Biochemist: The target is hydrogenase maturation protease: MNPLRVPARTVVIGIGNVHRRDDGAGPRVVTRLAAGRGVPAGVALHVSDGEPGRLVALWKDAESAIVVDAARARPGQPGTVHRLEAADIGLLPAPEAGTHGLGLGEAVRLARTLGSLPPRLLVYAVETADTGFGTGLTGRVEAAVETLARLIRRQLPGHGGAAAGAPEPGGCGGPAGR

The starting design is a 76-residue minibinder: SERKQRLVEKYAKGIKNEKAKPEVEALRFLARLFFKFVDNGEDVDDYIDLLYEAFSKLRKITGDPNIEKTYRVVFQ

Folding the sequences together gives this model.
Amino acid sequence: MNPLRVPARTVVIGIGNVHRRDDGAGPRVVTRLAAGRGVPAGVALHVSDGEPGRLVALWKDAESAIVVDAARARPGQPGTVHRLEAADIGLLPAPEAGTHGLGLGEAVRLARTLGSLPPRLLVYAVETADTGFGTGLTGRVEAAVETLARLIRRQLPGHGGAAAGAPEPGGCGGPAGR
Amino acid sequence: SERKQRLVEKYAKGIKNEKAKPEVEALRFLARLFFKFVDNGEDVDDYIDLLYEAFSKLRKITGDPNIEKTYRVVFQ
């Protein structure tokens, strides 16, 4: 018997393929979060290819899940970040075709049916410019990823207590300033 | 395999209980992806657990005594 065997309370999942340019935005956010001092205890970081069953398996035992995925907008503004909750995703149409097919919507529907949706699910969708073969993000998407990683780090449990009042640089606030 | 995937489809289509429709759709979806990964030689452990959950929910809703046998024949 192990009464202290507790899964991570928060999972952060970066969805994408680092070999498809901006489709690597999600994984890059995870890389940024893992860098430096890392993340607080109780937070797990994951990279996912977007397969719905694997996504559900990653979040089903967590209290909170933060997912970063790439979005294909046509026409769109590369680097724009959309913030969605589970209810918003349930209203989305069936996934449009894409590199990994927006498997997040299917994962949410599946988890809802199986009772495996975490109490809190938050999605950041980053609009992409270039998803051809190759590594590396386009400039606007790179900037969005940097801003989003800082935003997510401030949302993680235990961070607010240690870093009372995250600093706000003058004149440079939020993703909209990028 | 194609044969086992057709067995799941036949089983799913045979369930007429309207209360089970979301769980039937989840089963069909999970099974399609499970066999895709099997065919690609990829890890399916996550899907095995989810398929078991889907069958368990279907058993509770339908009362079908053969549902666990179907799971074992197809997915093991």
């Amino acid at each position: 018997m192990n009464p202290l065997r507790v899964p991570a309370r928060t999972v952060v999942i970066g969805i994408g393929n680092v070999h498809r340019r901006d489709d690597g935005a999600g994984p890059r956010v995870v890389t940024r979060l893992a860098a430096g001092r890392g993340v607080p205890a109780g937070v797990a970081l994951h990279v996912s290819d977007g397969e719905p069953g694997r996504l559900v398996a990653l979040w089903k035992d967590a209290e909170s899940a933060i997912v970063v995925d790439a979005a294909r907008a046509r026409p769109g503004q590369p680097g724009t970040v959309h913030r969605l909750e589970a209810a918003d995703i349930g209203l989305l149409p069936a996934p449009e075709a894409g590199t990994h097919g927006l498997g997040l919507g299917e994962a949410v529907r599946l988890a809802r049916t199986l009772g495996s949706l975490p109490p809190r699910l938050l999605v950041y969708a980053v609009e992409t410019a270039d998803t051809g073969f190759g590594t590396g993000l386009t400039g606007r998407v790179e900037a969005a990823v940097e801003t989003l990683a800082r935003l997510i780090r401030r949302q993680l449990p235990g961070h607010g207590g240690a870093a009372a009042g995250a600093p706000e640089p003058g004149g440079c606030g939020g993703p909209a300033g990028r | 395999s194609e044969r086992k995937q057709r067995l799941v489809e036949k089983y799913a289509k045979g369930i007429k209980n309207e209360k089970a429709k979301p769980e039937v759709e989840a089963l069909r979806f999970l099974a399609r992806l499970f066999f895709k990964f099997v065919d690609n030689g990829e890890d399916v452990d996550d899907y095995i657990d989810l398929l078991y959950e889907a069958f368990s929910k279907l058993r509770k809703i339908t009362g079908d005594p053969n549902i666990e046998k179907t799971y074992r024949v197809v997915f093991q």

Every structure and effect we discuss comes from computational prediction rather than measurement.

Is p.Asp46His in the binder a good idea or a bad idea for binding?

Structural biologist: Neither, really; predicted binding holds steady. Asp46, on the binder's third helix, rests against target Ala57. Histidine keeps that contact, reaches target Gly53 and Arg54, and hydrogen-bonds to target Glu51, which binder Tyr47 now touches too. However, binder Asp43 loses its backbone hydrogen bond to Arg54, perhaps offsetting the gains. Asp46 stays.

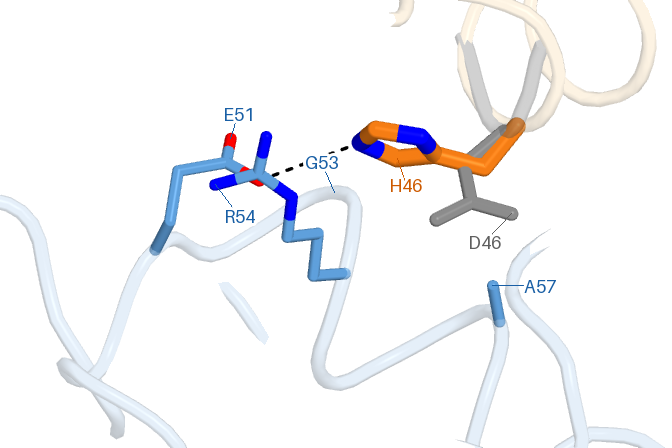
The p.Asp46His site with the old binder laid onto the new pose, showing the old side chain in gray, the new in orange, and target Glu51, Gly53, Arg54 and Ala57 in blue. In every panel, a dashed line is a polar contact in that particular model; the text goes by what most predictions agree on, which may be fewer bonds.

Biochemist: Is it correct to say that the p.Lys57Asn mutant outperforms the working design?

Structural biologist: No, predicted performance is on par. Lys57, on helix 3, lies against target Leu114. Asparagine instead hydrogen-bonds to that leucine's backbone, while binder Ala26 picks up target Thr113. It looks like an even trade, and Lys57 is retained.

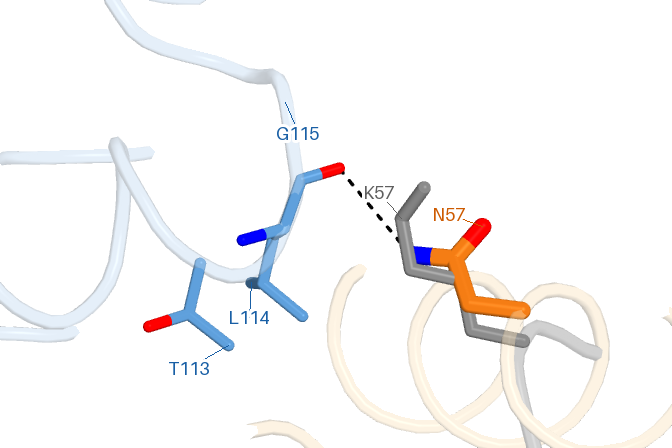
The p.Lys57Asn substitution beside target Thr113, Leu114 and Gly115.

Biochemist: Does the p.Tyr47Leu mutant lose affinity for the target?

Structural biologist: Yes, predicted affinity falls sharply. Tyr47, on helix 3, sits against target Gly53 and hydrogen-bonds to its backbone. Glycine leaves room for a flat ring to approach closely, and leucine has neither the ring nor the hydroxyl. That may explain the loss, though the mutant cannot be placed reliably on the target.

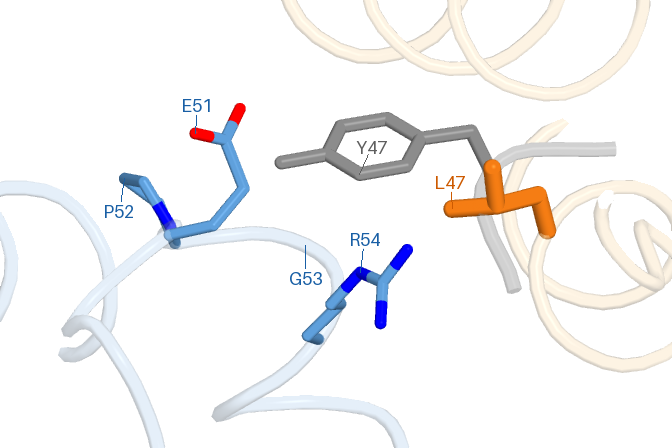
The p.Tyr47Leu substitution with target Glu51, Pro52, Gly53 and Arg54.

Biochemist: Could p.Glu53Thr boost binding?

Structural biologist: Yes, it is predicted to. Binder position 53, on helix 3, touches target Leu114 both before and after, so the contacts alone don't explain the gain. Possibly a small, uncharged side chain is easier to accommodate beside leucine than a carboxylate, which prefers water. Thr53 joins the working design.

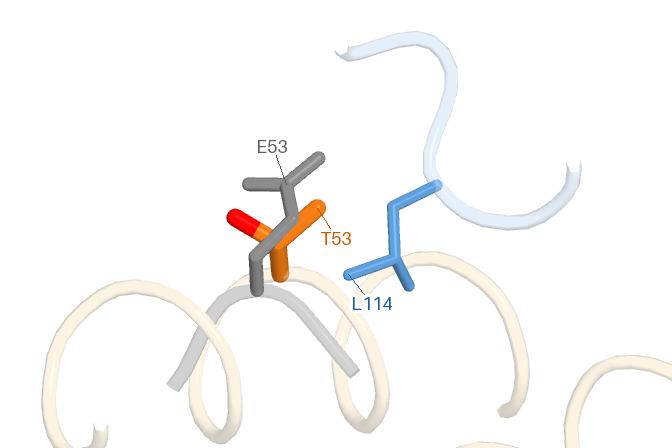
The p.Glu53Thr substitution next to target Leu114.

Biochemist: What about p.Phe37Tyr: good idea or bad?

Structural biologist: Neither; modelled binding barely moves. Phe37, on helix 2, leans on target Glu51. Tyrosine preserves that contact and adds a hydrogen bond to the glutamate, which may only replace bonds both groups would make with water. Phe37 remains.

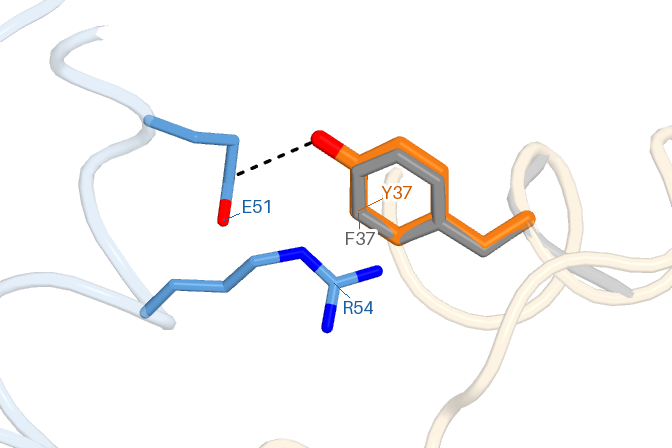
The p.Phe37Tyr substitution near target Glu51 and Arg54, with the old binder overlaid on the new pose.

Biochemist: Would you say the p.Leu50Glu mutant outperforms the working design?

Structural biologist: No, it is predicted to underperform by a wide margin. Leu50, on helix 3, nestles among target Gly53, Val56 and Leu114. No dependable bound arrangement emerges with glutamate, probably because burying a negative charge on this nonpolar patch is costly.

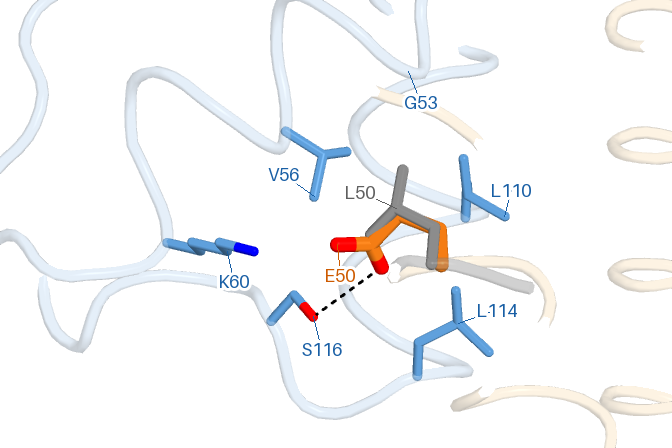
The p.Leu50Glu substitution among target Gly53, Val56, Lys60, Leu110, Leu114 and Ser116.

Biochemist: Does p.Lys57Ser cost affinity?

Structural biologist: Yes, computed affinity drops. The binder's lysine reaches target Leu114, whereas serine makes no lasting contact with the target. Since asparagine reaches that leucine's backbone and holds level, serine is probably just too short.

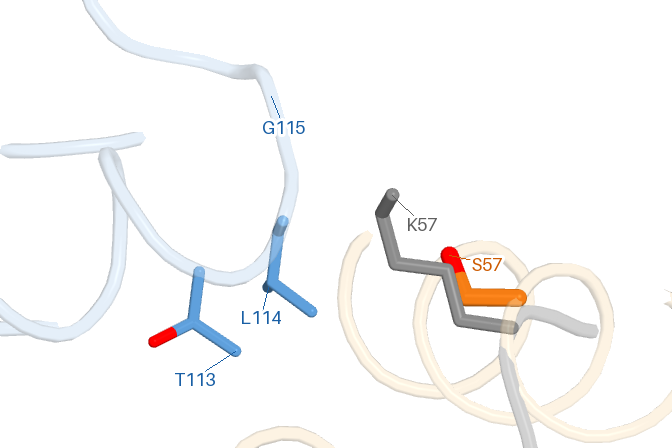
The p.Lys57Ser substitution with target Thr113, Leu114 and Gly115.

Biochemist: Could p.Phe37Lys strengthen binding?

Structural biologist: No, binding is expected to stay level. Despite its opposite charge, lysine only grazes target Glu51, where the ring rested. Target Arg54 loses its salt bridge to binder Glu42 and its hydrogen bond to the backbone of binder Asp43. New contacts may compensate: binder Asp46 with Arg54, and binder Tyr47 with Glu51. The substitution is not kept.

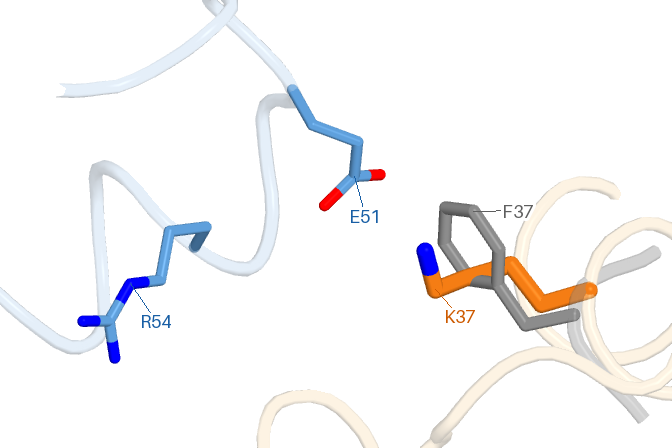
The p.Phe37Lys substitution near target Glu51 and Arg54.

Biochemist: And p.Phe37Gln, good or bad for binding?

Structural biologist: Neither; the prediction holds steady. Glutamine exchanges the ring's contact with target Glu51 for a hydrogen bond to target Arg54. Meanwhile, binder Glu42 loses its salt bridge to Arg54, and binder Tyr47 its hydrogen bond to the backbone of target Gly53. Position 37 seems to accept quite varied chemistry, and phenylalanine stays.

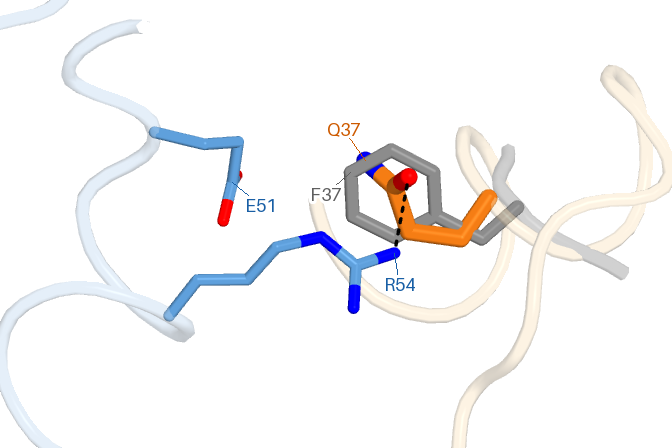
The p.Phe37Gln substitution alongside target Glu51 and Arg54.

Biochemist: Is it fair to say that p.Leu30Tyr beats the working design?

Structural biologist: No, it fares far worse in the prediction. Leu30, on helix 2, makes a hydrophobic contact with target Leu110. Tyrosine is longer, more rigid and polar at its tip, so it may not fit, though there is no trustworthy model of the mutant complex to confirm that.

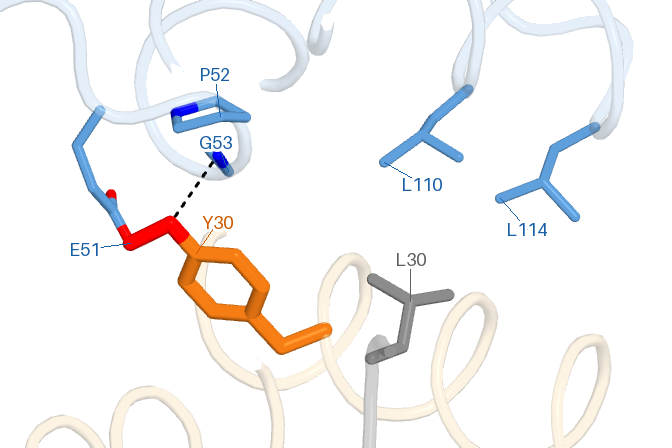
The p.Leu30Tyr substitution with target Glu51, Pro52, Gly53, Leu110 and Leu114.

Biochemist: Does the p.Leu50Met mutant lose affinity?

Structural biologist: No, predicted affinity is preserved. Methionine covers target Gly53, Val56 and Leu114 as leucine does, although binder Asp46 loses a salt bridge to target Arg54. Set beside the glutamate result, this suggests that nonpolar character matters more here than exact shape. With nothing gained, Leu50 stays.

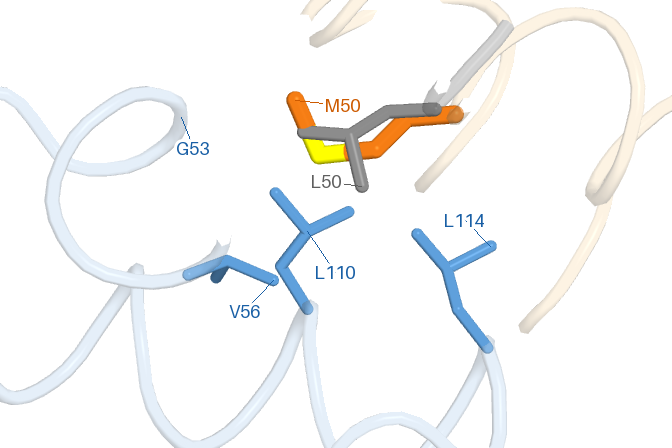
The p.Leu50Met substitution among target Gly53, Val56, Leu110 and Leu114.

Biochemist: Could p.Ala54His improve binding?

Structural biologist: No, it is predicted to reduce binding severely. Ala54, on helix 3, only brushes target Leu114, and with histidine the binder's placement becomes uncertain. My inference is that a methyl group fits where an imidazole ring cannot, so a light contact need not mean spare room.

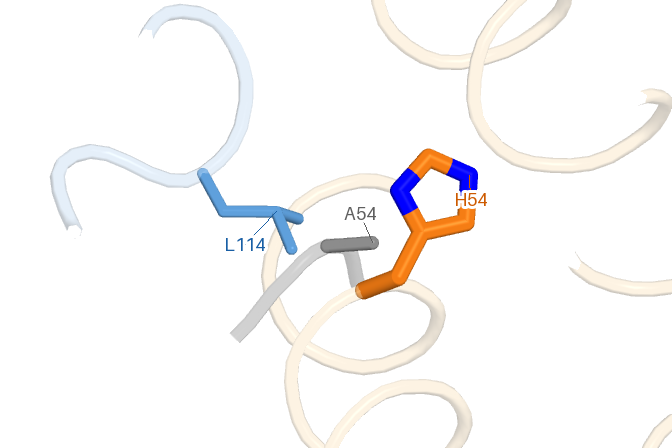
The p.Ala54His substitution beside target Leu114.

Biochemist: Is p.Leu30Trp a good idea or a bad one?

Structural biologist: Predicted binding drops steeply, so it looks unfavorable. The binder's leucine meets target Leu110, but the tryptophan mutant finds no convincing way to sit on the target. Tryptophan is amply hydrophobic, so together with tyrosine it points to size or shape as the likely problem.

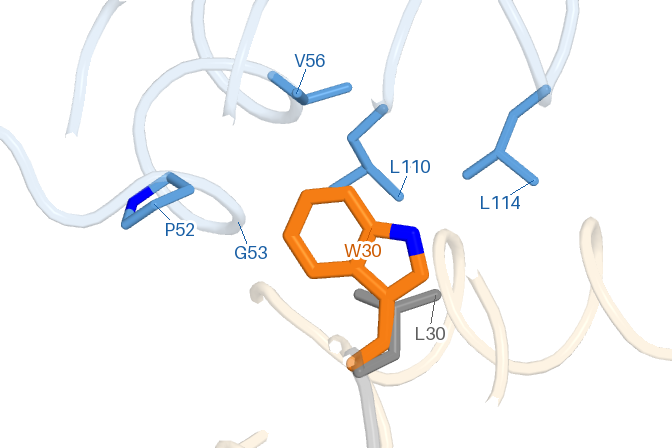
The p.Leu30Trp mutant laid onto the earlier design's pose, with target Pro52, Gly53, Val56, Leu110 and Leu114.

Biochemist: Is it correct that p.Leu33Arg outperforms the working design?

Structural biologist: Yes, it does in the prediction. Leu33, on helix 2, hardly reaches target Glu51 and Pro52. Arginine lies along Glu51 and forms a salt bridge with it, and binder Tyr47 also settles against that glutamate. A long, positive side chain plausibly suits this acidic spot better than leucine. Arg33 is carried forward with Thr53.

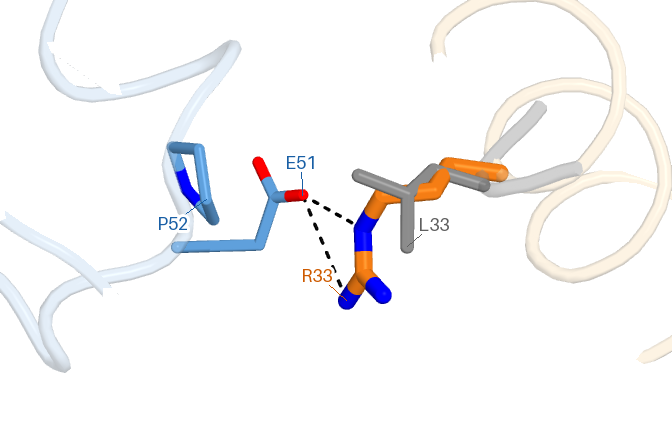
The p.Leu33Arg substitution near target Glu51 and Pro52.

Biochemist: Does the p.Ile48Thr mutant give up any affinity?

Structural biologist: No, computed affinity is about the same. Position 48 is on helix 3, right after binder Tyr47, but neither isoleucine nor the smaller, more polar threonine consistently touches the target. That probably explains the indifference, and Ile48 remains.

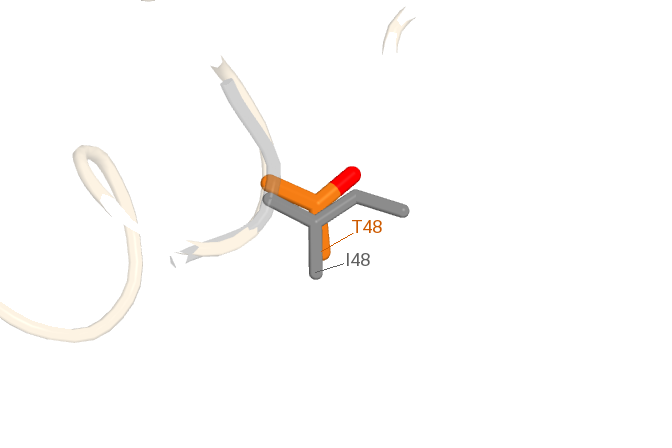
The p.Ile48Thr substitution, with no target residue close enough to draw.

Biochemist: Could p.Arg33Lys boost binding?

Structural biologist: No, modelled binding stays level. Lysine keeps the salt bridge to target Glu51 but lacks arginine's close packing against it. This suggests that the positive charge is the main benefit at this position. The working design keeps Arg33.

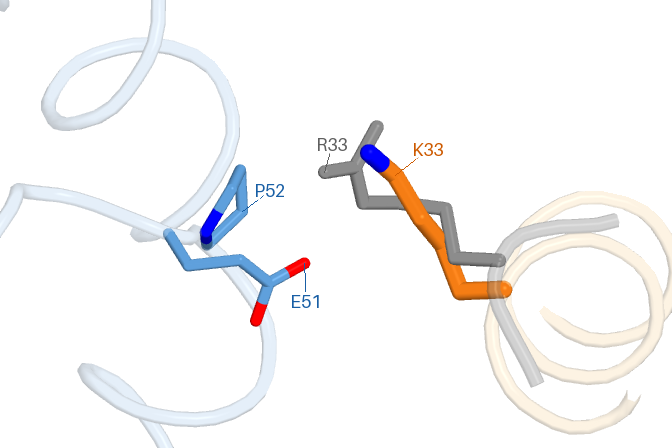
The p.Arg33Lys substitution with target Glu51 and Pro52.

Biochemist: How about p.Thr53Arg: good or bad?

Structural biologist: Neither, really; predicted binding holds. Arginine gives up threonine's contact with target Leu114 and hydrogen-bonds to target Ser116. It also brings its positive charge near target Lys60, which gains a salt bridge with binder Asp49. The gains and penalties may cancel, and Thr53 stays.

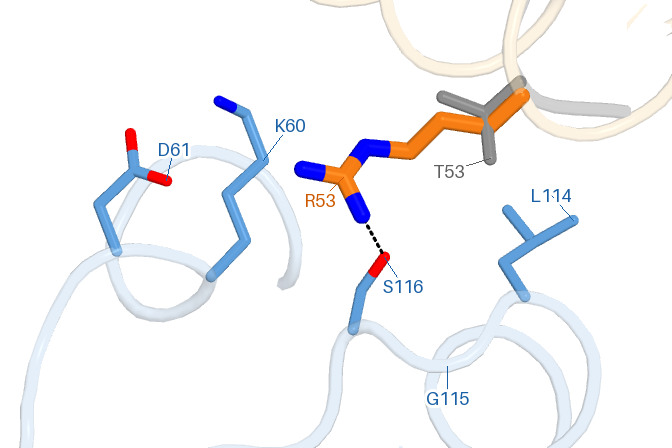
The p.Thr53Arg substitution near target Lys60, Asp61, Leu114, Gly115 and Ser116.

Biochemist: Would you say p.Asn66Leu outperforms the working design?

Structural biologist: No, the two are predicted to be on par. Position 66 lies on helix 4, and neither residue has a sustained contact with the target, so the added hydrophobic surface presumably finds no partner there. Asn66 is retained.

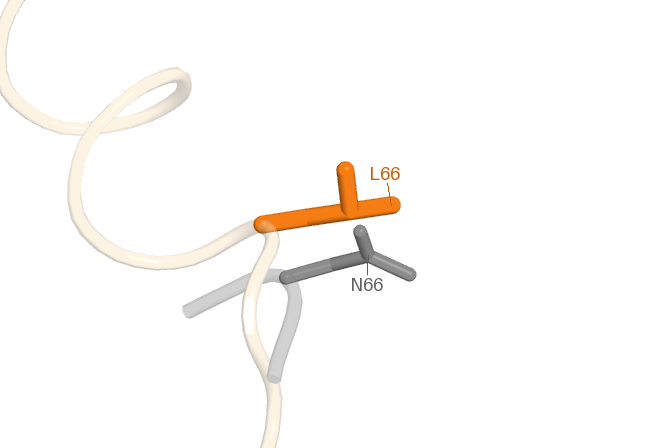
The p.Asn66Leu substitution, with no target residue near enough to show.

Biochemist: Which design comes out best overall?

Structural biologist: The one carrying p.Glu53Thr and p.Leu33Arg, which has a confidently modelled interface and is predicted to bind far better than the start: SERKQRLVEKYAKGIKNEKAKPEVEALRFLARRFFKFVDNGEDVDDYIDLLYTAFSKLRKITGDPNIEKTYRVVFQ

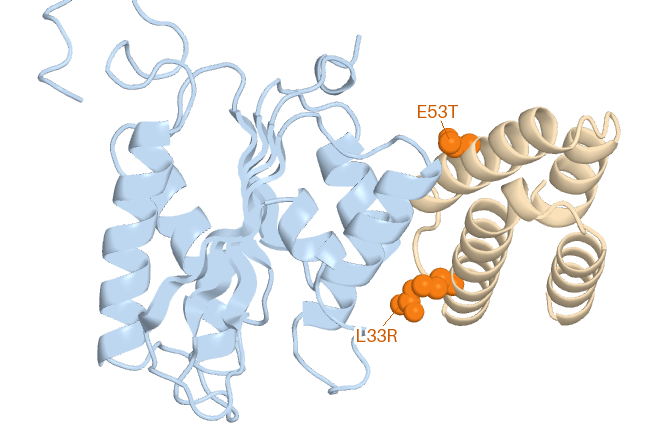
The whole final complex, with the target in pale blue, the binder in pale orange, and the side chains changed by p.Leu33Arg and p.Glu53Thr as orange spheres.

Biochemist: So what does this target want from a binder?

Structural biologist: The predictions favor a snug, largely nonpolar core contributed by binder helices 2 and 3. That means leucine at 30 against target Leu110, leucine or methionine at 50 against target Gly53, Val56 and Leu114, and tyrosine at 47 to lie on Gly53 and hydrogen-bond to its backbone. Binder position 54 seems to need something small, like alanine.

Around that core, they favor arginine or lysine at binder position 33 to pair with target Glu51, threonine or arginine over glutamate at 53, and a side chain at 57 that reaches target Leu114, as lysine and asparagine do. Binder positions 37, 46, 48 and 66 tolerate the substitutions tried, and a new hydrogen bond does not by itself ensure a predicted gain. What the predictions disfavor in the binder is a bulky ring at 30 or 54, a negative charge at 50, leucine in place of Tyr47, and shortening 57 to serine.